# Reshaping a nanobody interface against a response regulator

The starting design is a nanobody of 118 residues, modeled against a largely helical surface of a response regulator from Micromonosporaceae. The target sequence may represent just one domain of that protein.

Target sequence: MALIMVVDDDVDVRDLIELTLRTDGHDVLSANDAPEALTAMRENQPDLLVTDQMMPGMTGLELIRAMREDHTIAEIPVILLTGADKHRDLFSVDRWLEKPFSPARLRSHVQALLNRSASHRS

Starting design: QVQLVESGGGLVQAGGSLRLSCAASGSVKSIRLMGWYRQAPGKQRDFLAVIFKRERTFYADSVKGRFTISRDNAKNTAYLQMNSLKVEDTAVYYCAAYTRSGGTQFYWGQGTQVTVSS

A model of the two together, with the target as the first chain:
Amino acid sequence: MALIMVVDDDVDVRDLIELTLRTDGHDVLSANDAPEALTAMRENQPDLLVTDQMMPGMTGLELIRAMREDHTIAEIPVILLTGADKHRDLFSVDRWLEKPFSPARLRSHVQALLNRSASHRS
Amino acid sequence: QVQLVESGGGLVQAGGSLRLSCAASGSVKSIRLMGWYRQAPGKQRDFLAVIFKRERTFYADSVKGRFTISRDNAKNTAYLQMNSLKVEDTAVYYCAAYTRSGGTQFYWGQGTQVTVSS
């Protein structure tokens, strides 16, 4: 079980991600944009971030950059949701997932990152 | 508060078809999506399909092309048409509903058994 931050301006995608993660027994924080997400992460210290790349205002990559500059949340692992594979080379992203994505693939990426974090901390 | 009742499960021969139904009652106006999951003995509950109020759909790769989710918004009912059934599809099938009314909540039905025999 983990606390997971989910950010996507597409309400249907956000609801699907939240349902997927809560079904696996995780707690979920959700936001519809990056400023709201930063506030929530600073207050709640989630274990993982799932963010869309293409959002109005601040993009997913810009959100990640802002996170990395705040030492209290800088090390939170990130899954980036993207419309194409061109983001595979991004250094600040732990995993990425091409949209349209399957919930099963999201679940697999989440589990892999949470297992890595648990192994690292122990 | 939302209640979900599954129906349509049973015994079927491999290669056959079944159609599951999930009727929602209670605070149904708040339902944003409905979905189907399954759980085989000793395994995790697996995602199969979801459908949104606007009929956008998402499927697990393992059932894409064989299963079709649909909904009747007037009846607040979701359906799962399952074709080309295999023995490995044997499981308890659960309906789920996701709401956003005063907070986020999701609800499960009690499940309906599907058994596929060779």

Every structure and every effect on binding described here is a computational prediction, with nothing measured. Residues are numbered sequentially along each chain, without an antibody numbering scheme.

The binder's R32, R56 and R100, one from each complementarity-determining region (CDR), form salt bridges with an acidic patch made of target D10, D12, D15 and E18. Binder L33, V50, F58, Y98 and F106 cover the neighboring target leucines, L16 and L19. The framework also takes part, with F47 against target P103 and W108 against target T23. Each candidate is built from and compared with the baseline, meaning the best design so far.

## F106Y

With F106Y in place, the binder is predicted to underperform the baseline. In CDR3, F106 rests against target L19 and R22. Tyrosine adds a hydroxyl that may be hard to accommodate there, although the candidate has no reliable pose to confirm this. F106 stays.

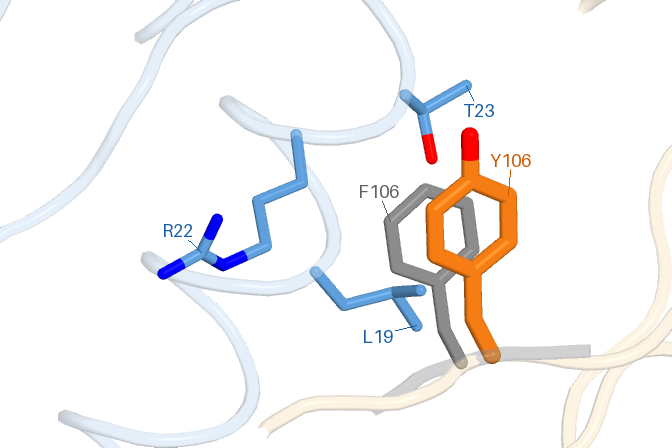
F106Y is shown near target L19, R22 and T23, with the old side chain gray, the new one orange and target residues blue. In every panel, a dashed line is a polar contact in that particular model; the discussion ignores those that don't recur across predictions.

## F58L

Calculations indicate that F58L disfavors complex formation. The CDR2 phenylalanine lies against target L16, and with leucine the binder cannot be placed with confidence. Since leucine is also hydrophobic, the ring's size or flat shape probably matters. The baseline stands.

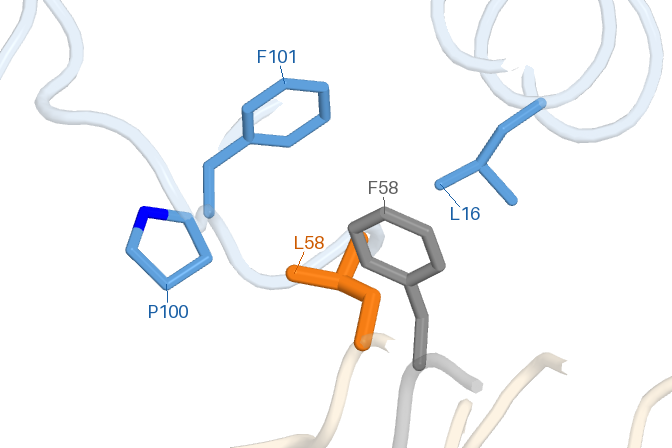
F58L is shown with target L16, P100 and F101.

## R56Q

Modeling suggests that R56Q loosens binding. R56, in CDR2, forms salt bridges with target D10 and D12, whereas the candidate's position is uncertain. Glutamine can donate hydrogen bonds but offers these carboxylates no positive charge, a plausible cost. Arginine is retained.

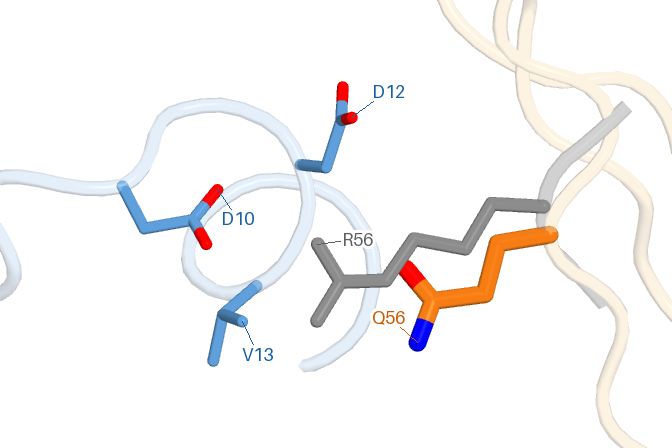
R56Q is shown with target D10, D12 and V13.

## Y98H

For Y98H, the predicted binding verdict is unfavorable. In CDR3, Y98 lies across target D15, E18 and L19 and hydrogen-bonds to E18. No dependable pose emerges with histidine, whose smaller, more polar ring may cover this stretch of helix poorly. The substitution is dropped.

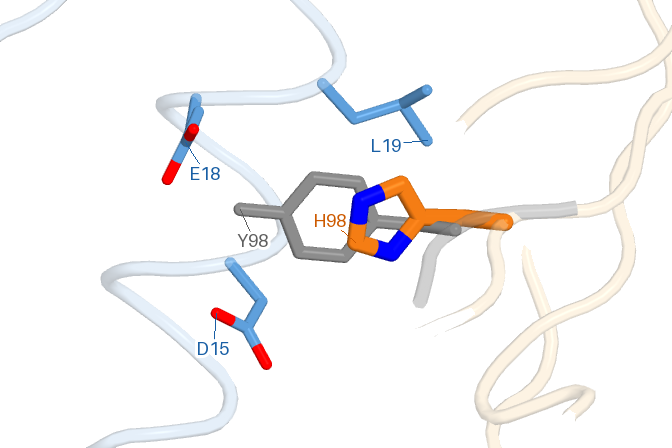
Y98H is shown with target D15, E18 and L19.

## L33V

Carrying L33V, the binder is expected to fall short of the baseline. L33 extends from CDR1 to target D15 and L19. Valine is shorter and branches nearer the backbone, so it may fail to span that gap, though the model is too uncertain to show it. The starting design remains the baseline.

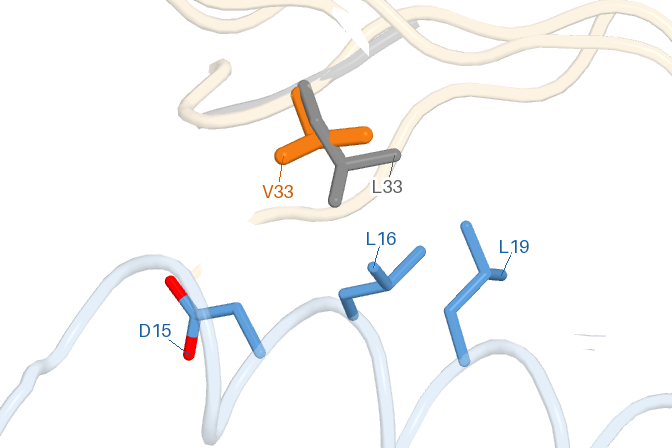
L33V is shown with target D15, L16 and L19.

## F52A

By calculation, F52A favors complex formation. Alanine at this CDR2 position still touches target D12, as phenylalanine did. Binder F58 gains contact with target D12 and V13, and binder F106 with target T23, while binder V50 leaves target L16. Removing a bulky ring beside a carboxylate may let neighboring side chains settle closer. F52A enters the baseline.

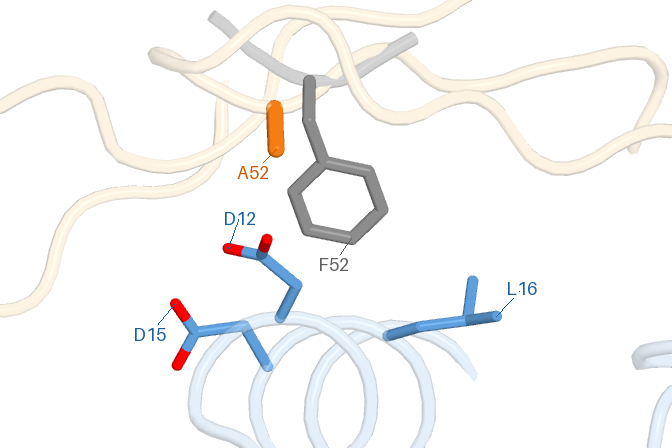
F52A is shown with target D12, D15 and L16.

## R56T

The model suggests that R56T weakens binding. In this baseline, R56 pairs with target D10 and leans on D12. Threonine is short and neutral, so lost reach and charge are possible causes, but the candidate yields no trustworthy pose. R56 stays.

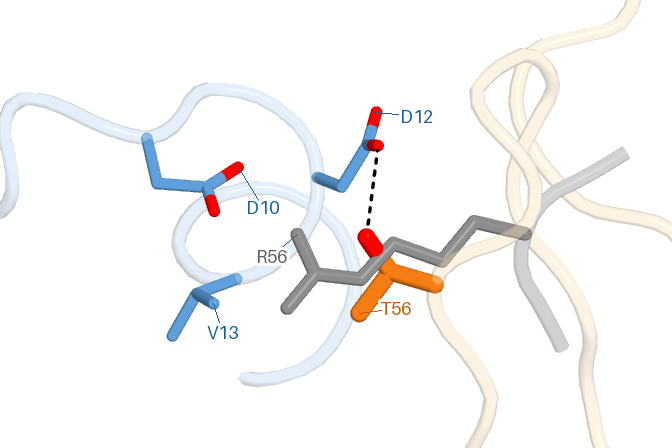
R56T is shown with target D10, D12 and V13.

## R54E

The computed verdict on R54E is neutral. Reversing this CDR2 charge removes a salt bridge to target D12, and the glutamate finds no lasting partner. Binder L33 and V50 gain contact with target L16, which may compensate, or the bridge may simply contribute little. The baseline keeps R54.

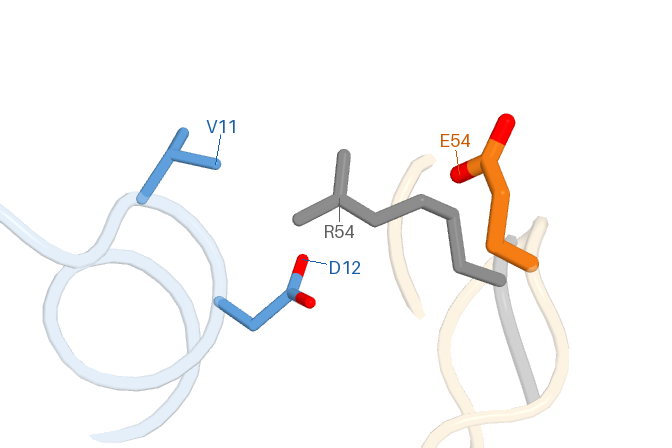
R54E is shown with target V11 and D12.

## F58Q and F106G

With F58Q and F106G together, the binder is predicted to fall far below the baseline. F58 had covered target D12, V13 and L16, and F106 target L19, R22 and T23. The candidate has no convincing docked arrangement. Losing both rings probably strips away much nonpolar packing, though this pair cannot apportion the damage. Neither substitution is kept.

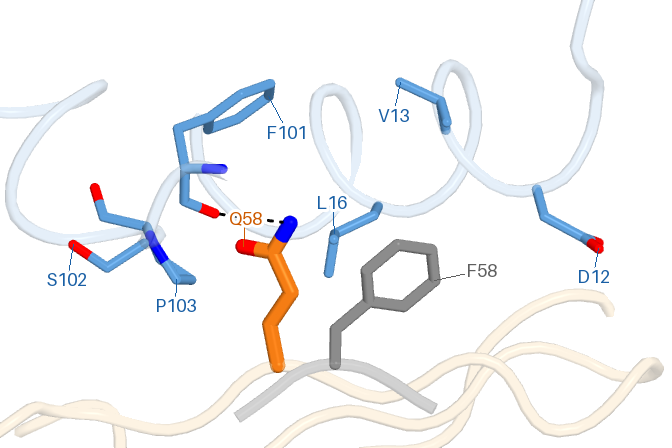
F58Q is shown with target D12, V13, L16, F101, S102 and P103.

## T104V and F106V

Calculations indicate that T104V and F106V jointly favor complex formation. In CDR3, T104 touched target R22, while valine, with a methyl in place of the hydroxyl, touches both E18 and R22. V106 keeps target L19 but gives up the ring's contacts with R22 and T23.

Elsewhere, binder L33 and V50 gain target L16, and binder Y98 adds a hydrogen bond to target D15. Compact nonpolar groups may fit the helix better, lying along the hydrocarbon portions of its side chains. Neither substitution can be credited alone, and both are carried forward.

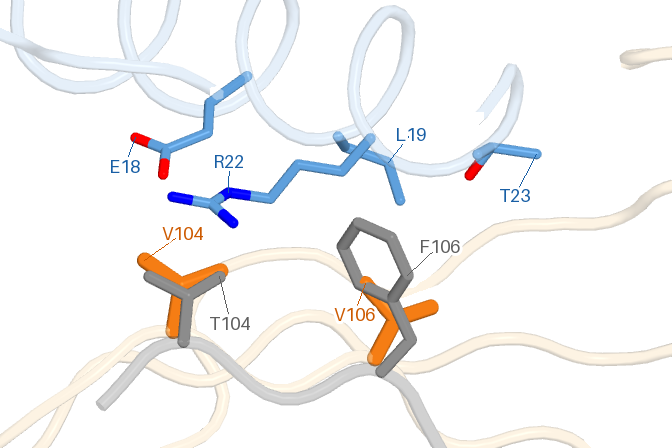
F106V and T104V are shown with target E18, L19, R22 and T23.

## S101G

The modeled complex suggests that S101G tightens binding. Neither residue at this CDR3 position makes a persistent target contact. Binder Q105 gains a hydrogen bond to target R22, while binder Y98 loses its bond to target D15 and binder V104 leaves target E18 and R22. These exchanges do not clearly explain the gain, although glycine may allow a more comfortable loop conformation. S101G joins the baseline.

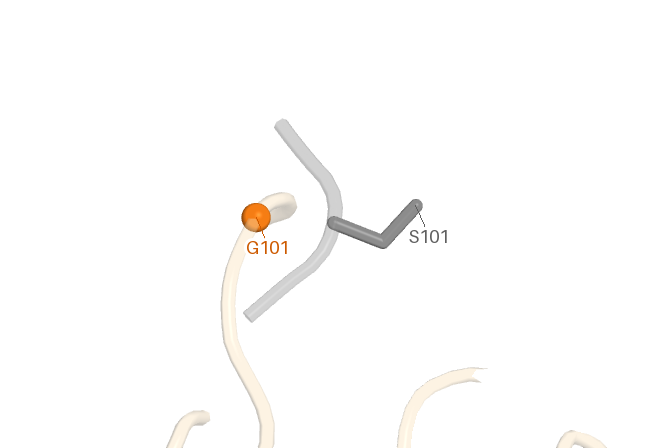
S101G is shown with no target residue close enough to be drawn.

## F58Q

For F58Q alone, the predicted verdict is strongly unfavorable. Phenylalanine lay against target D12, V13 and L16. Glutamine keeps L16, touches target P103 and hydrogen-bonds to the backbone of target F101. Binder V104 regains target E18, but binder R56 stops leaning on target D12 and binder Q105 loses its bond to target R22. The new backbone hydrogen bond apparently cannot replace aromatic packing, in keeping with the earlier leucine result. F58 stays.

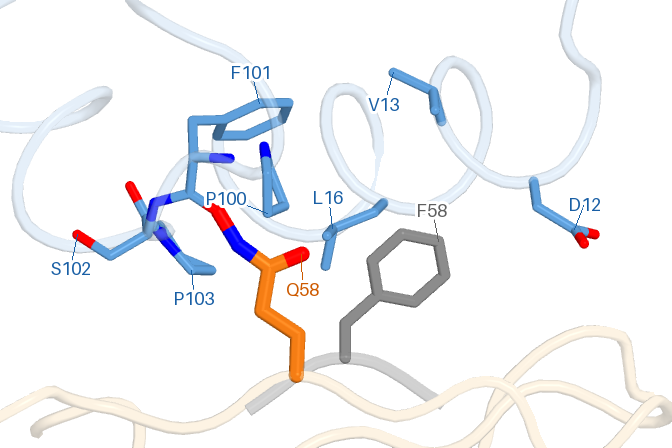
F58Q is shown with target D12, V13, L16, P100, F101, S102 and P103.

## R32Q and R56S

With R32Q and R56S in place, the binder is expected to underperform the baseline by a wide margin. In CDR1, R32 packed against target D15 and formed a salt bridge with it, whereas glutamine only grazes it. S56 hydrogen-bonds to target D12 in place of arginine's bridges to D10 and D12. Binder R100 gains a bridge to target D15, yet removing two positive charges from the acidic patch probably outweighs this. Their separate costs are unknown, and both substitutions are discarded.

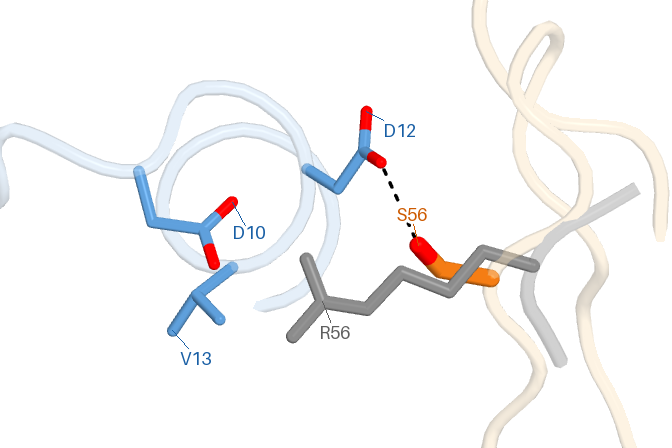
R56S is shown with target D10, D12 and V13.

## L33N and A52Q

Calculations indicate that L33N with A52Q strongly disfavors complex formation. L33 had nestled against target D15, L16 and L19, while A52 just brushed target D12. The candidate cannot be positioned reliably. Asparagine may put a polar amide against the leucines, and glutamine may refill the space that alanine opened. Either or both could be responsible, and neither is adopted.

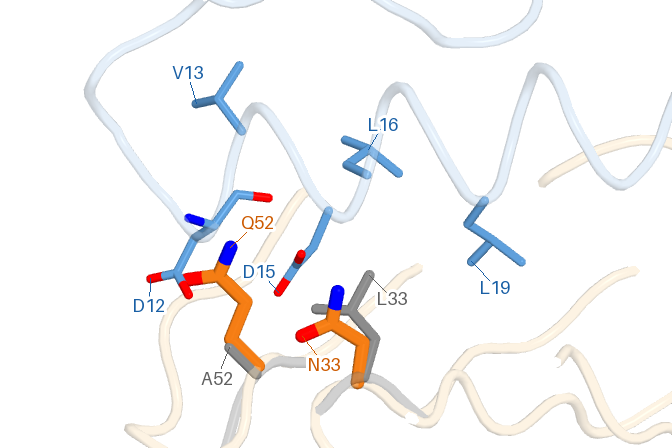
L33N and A52Q are shown laid onto the earlier design's pose, with target D12, V13, D15, L16 and L19.

## Y98L

The modeled complex points to tighter binding with Y98L. Leucine preserves the packing against target D15, E18 and L19 without tyrosine's hydrogen bond to E18. Binder R100 gains a salt bridge to target D15 and binder V104 returns to target E18 and R22, while binder Q105 loses its bond to R22. Together with Y98H, this suggests that nonpolar fit matters more here than a ring or a hydrogen bond. Y98L is carried forward.

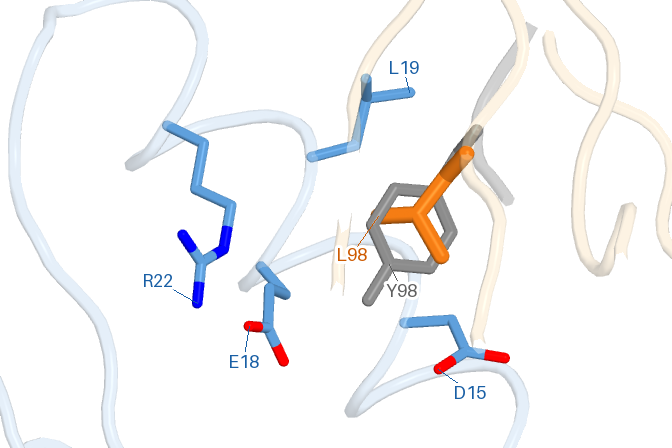
Y98L is shown with target D15, E18, L19 and R22.

## K29S and E55Q

For K29S with E55Q, the computed binding verdict is neutral. These positions, in CDR1 and CDR2 respectively, have no consistent contact with the target before or after, which probably explains the tolerance. The baseline is unchanged.

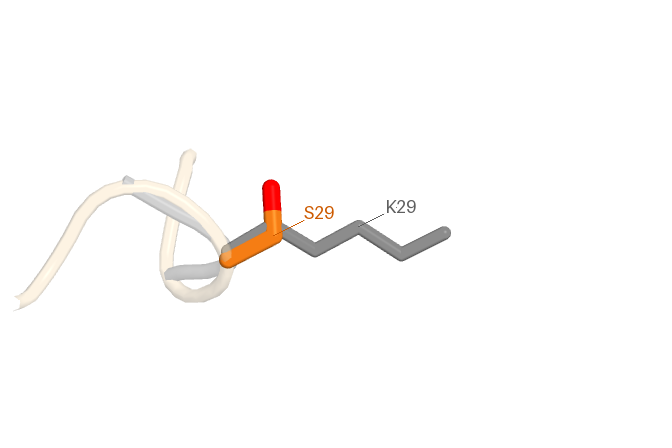
K29S is shown with no target residue near enough to be drawn.

## R56T and G103T

With R56T and G103T, the binder is predicted to roughly match the baseline. T56 gives up the salt bridges to target D10 and D12 but still touches D12 and hydrogen-bonds to it. Binder position 103, in CDR3, has no steady contact either way. R56T alone fared worse earlier, so G103T or the intervening substitutions may cushion it, but the contacts do not say which. The pair is not kept.

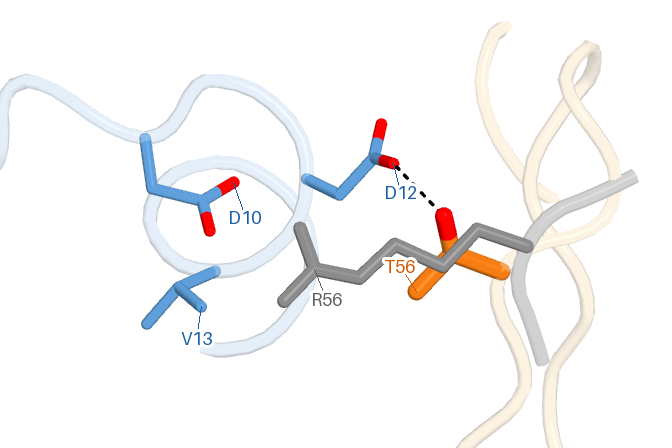
R56T is shown with target D10, D12 and V13.

## R56L

Calculations indicate that R56L greatly disfavors complex formation. Leucine still touches target D12 but loses the salt bridges to D10 and D12. Binder F58 also loses target D12 and V13, and binder F47 loses target L16, although binder R32 gains a bridge to target D12. Unlike threonine, leucine offers the aspartates no hydrogen bond, which may explain the larger penalty. R56 is retained.

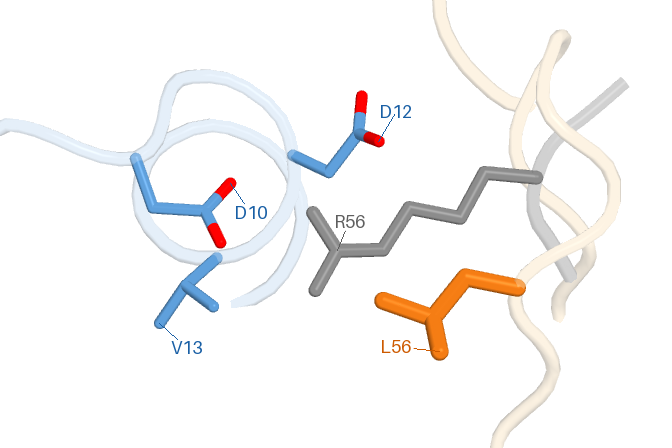
R56L is shown with target D10, D12 and V13.

## The final design: F52A, Y98L, S101G, T104V and F106V

The best design overall is the baseline established by Y98L. It carries these five substitutions and is predicted to bind far better than the starting design, with a confidently modeled interface.

Final sequence: QVQLVESGGGLVQAGGSLRLSCAASGSVKSIRLMGWYRQAPGKQRDFLAVIAKRERTFYADSVKGRFTISRDNAKNTAYLQMNSLKVEDTAVYYCAALTRGGGVQVYWGQGTQVTVSS

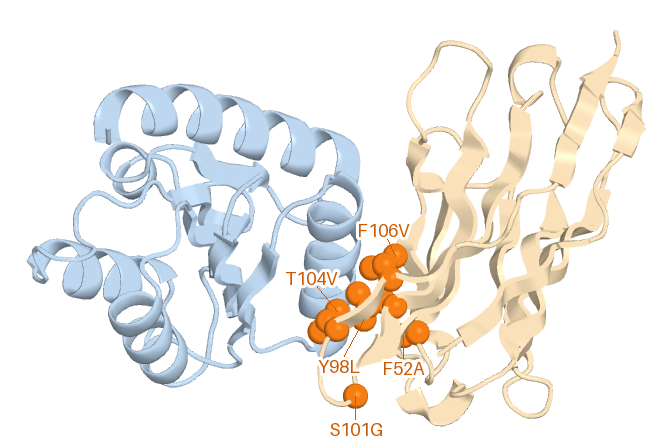
The final complex is shown with the target pale blue, the binder pale orange and the side chains that differ from the start as orange spheres.

The predictions favor a binder that covers target L16 and L19 with nonpolar side chains and meets the adjoining acidic patch with positive charge. In the binder, that means an aromatic ring at 58 and leucines at 33 and 98, bordered by framework Y37, F47 and W108. Binder R32 pairs with target D15, R56 with target D10 and D12, and R100 with target D15 and E18, although of these arginines only R56 is tested alone.

Around this core, the predictions favor compact binder residues: alanine at 52, glycine at 101, and valines at 104 and 106 as a pair. They argue against replacing the ring at 58, shortening L33, and introducing histidine at 98 or tyrosine at 106. At 56, arginine is the most dependable choice, a neutral polar residue is tolerated in only one setting, and a purely nonpolar side chain is best avoided.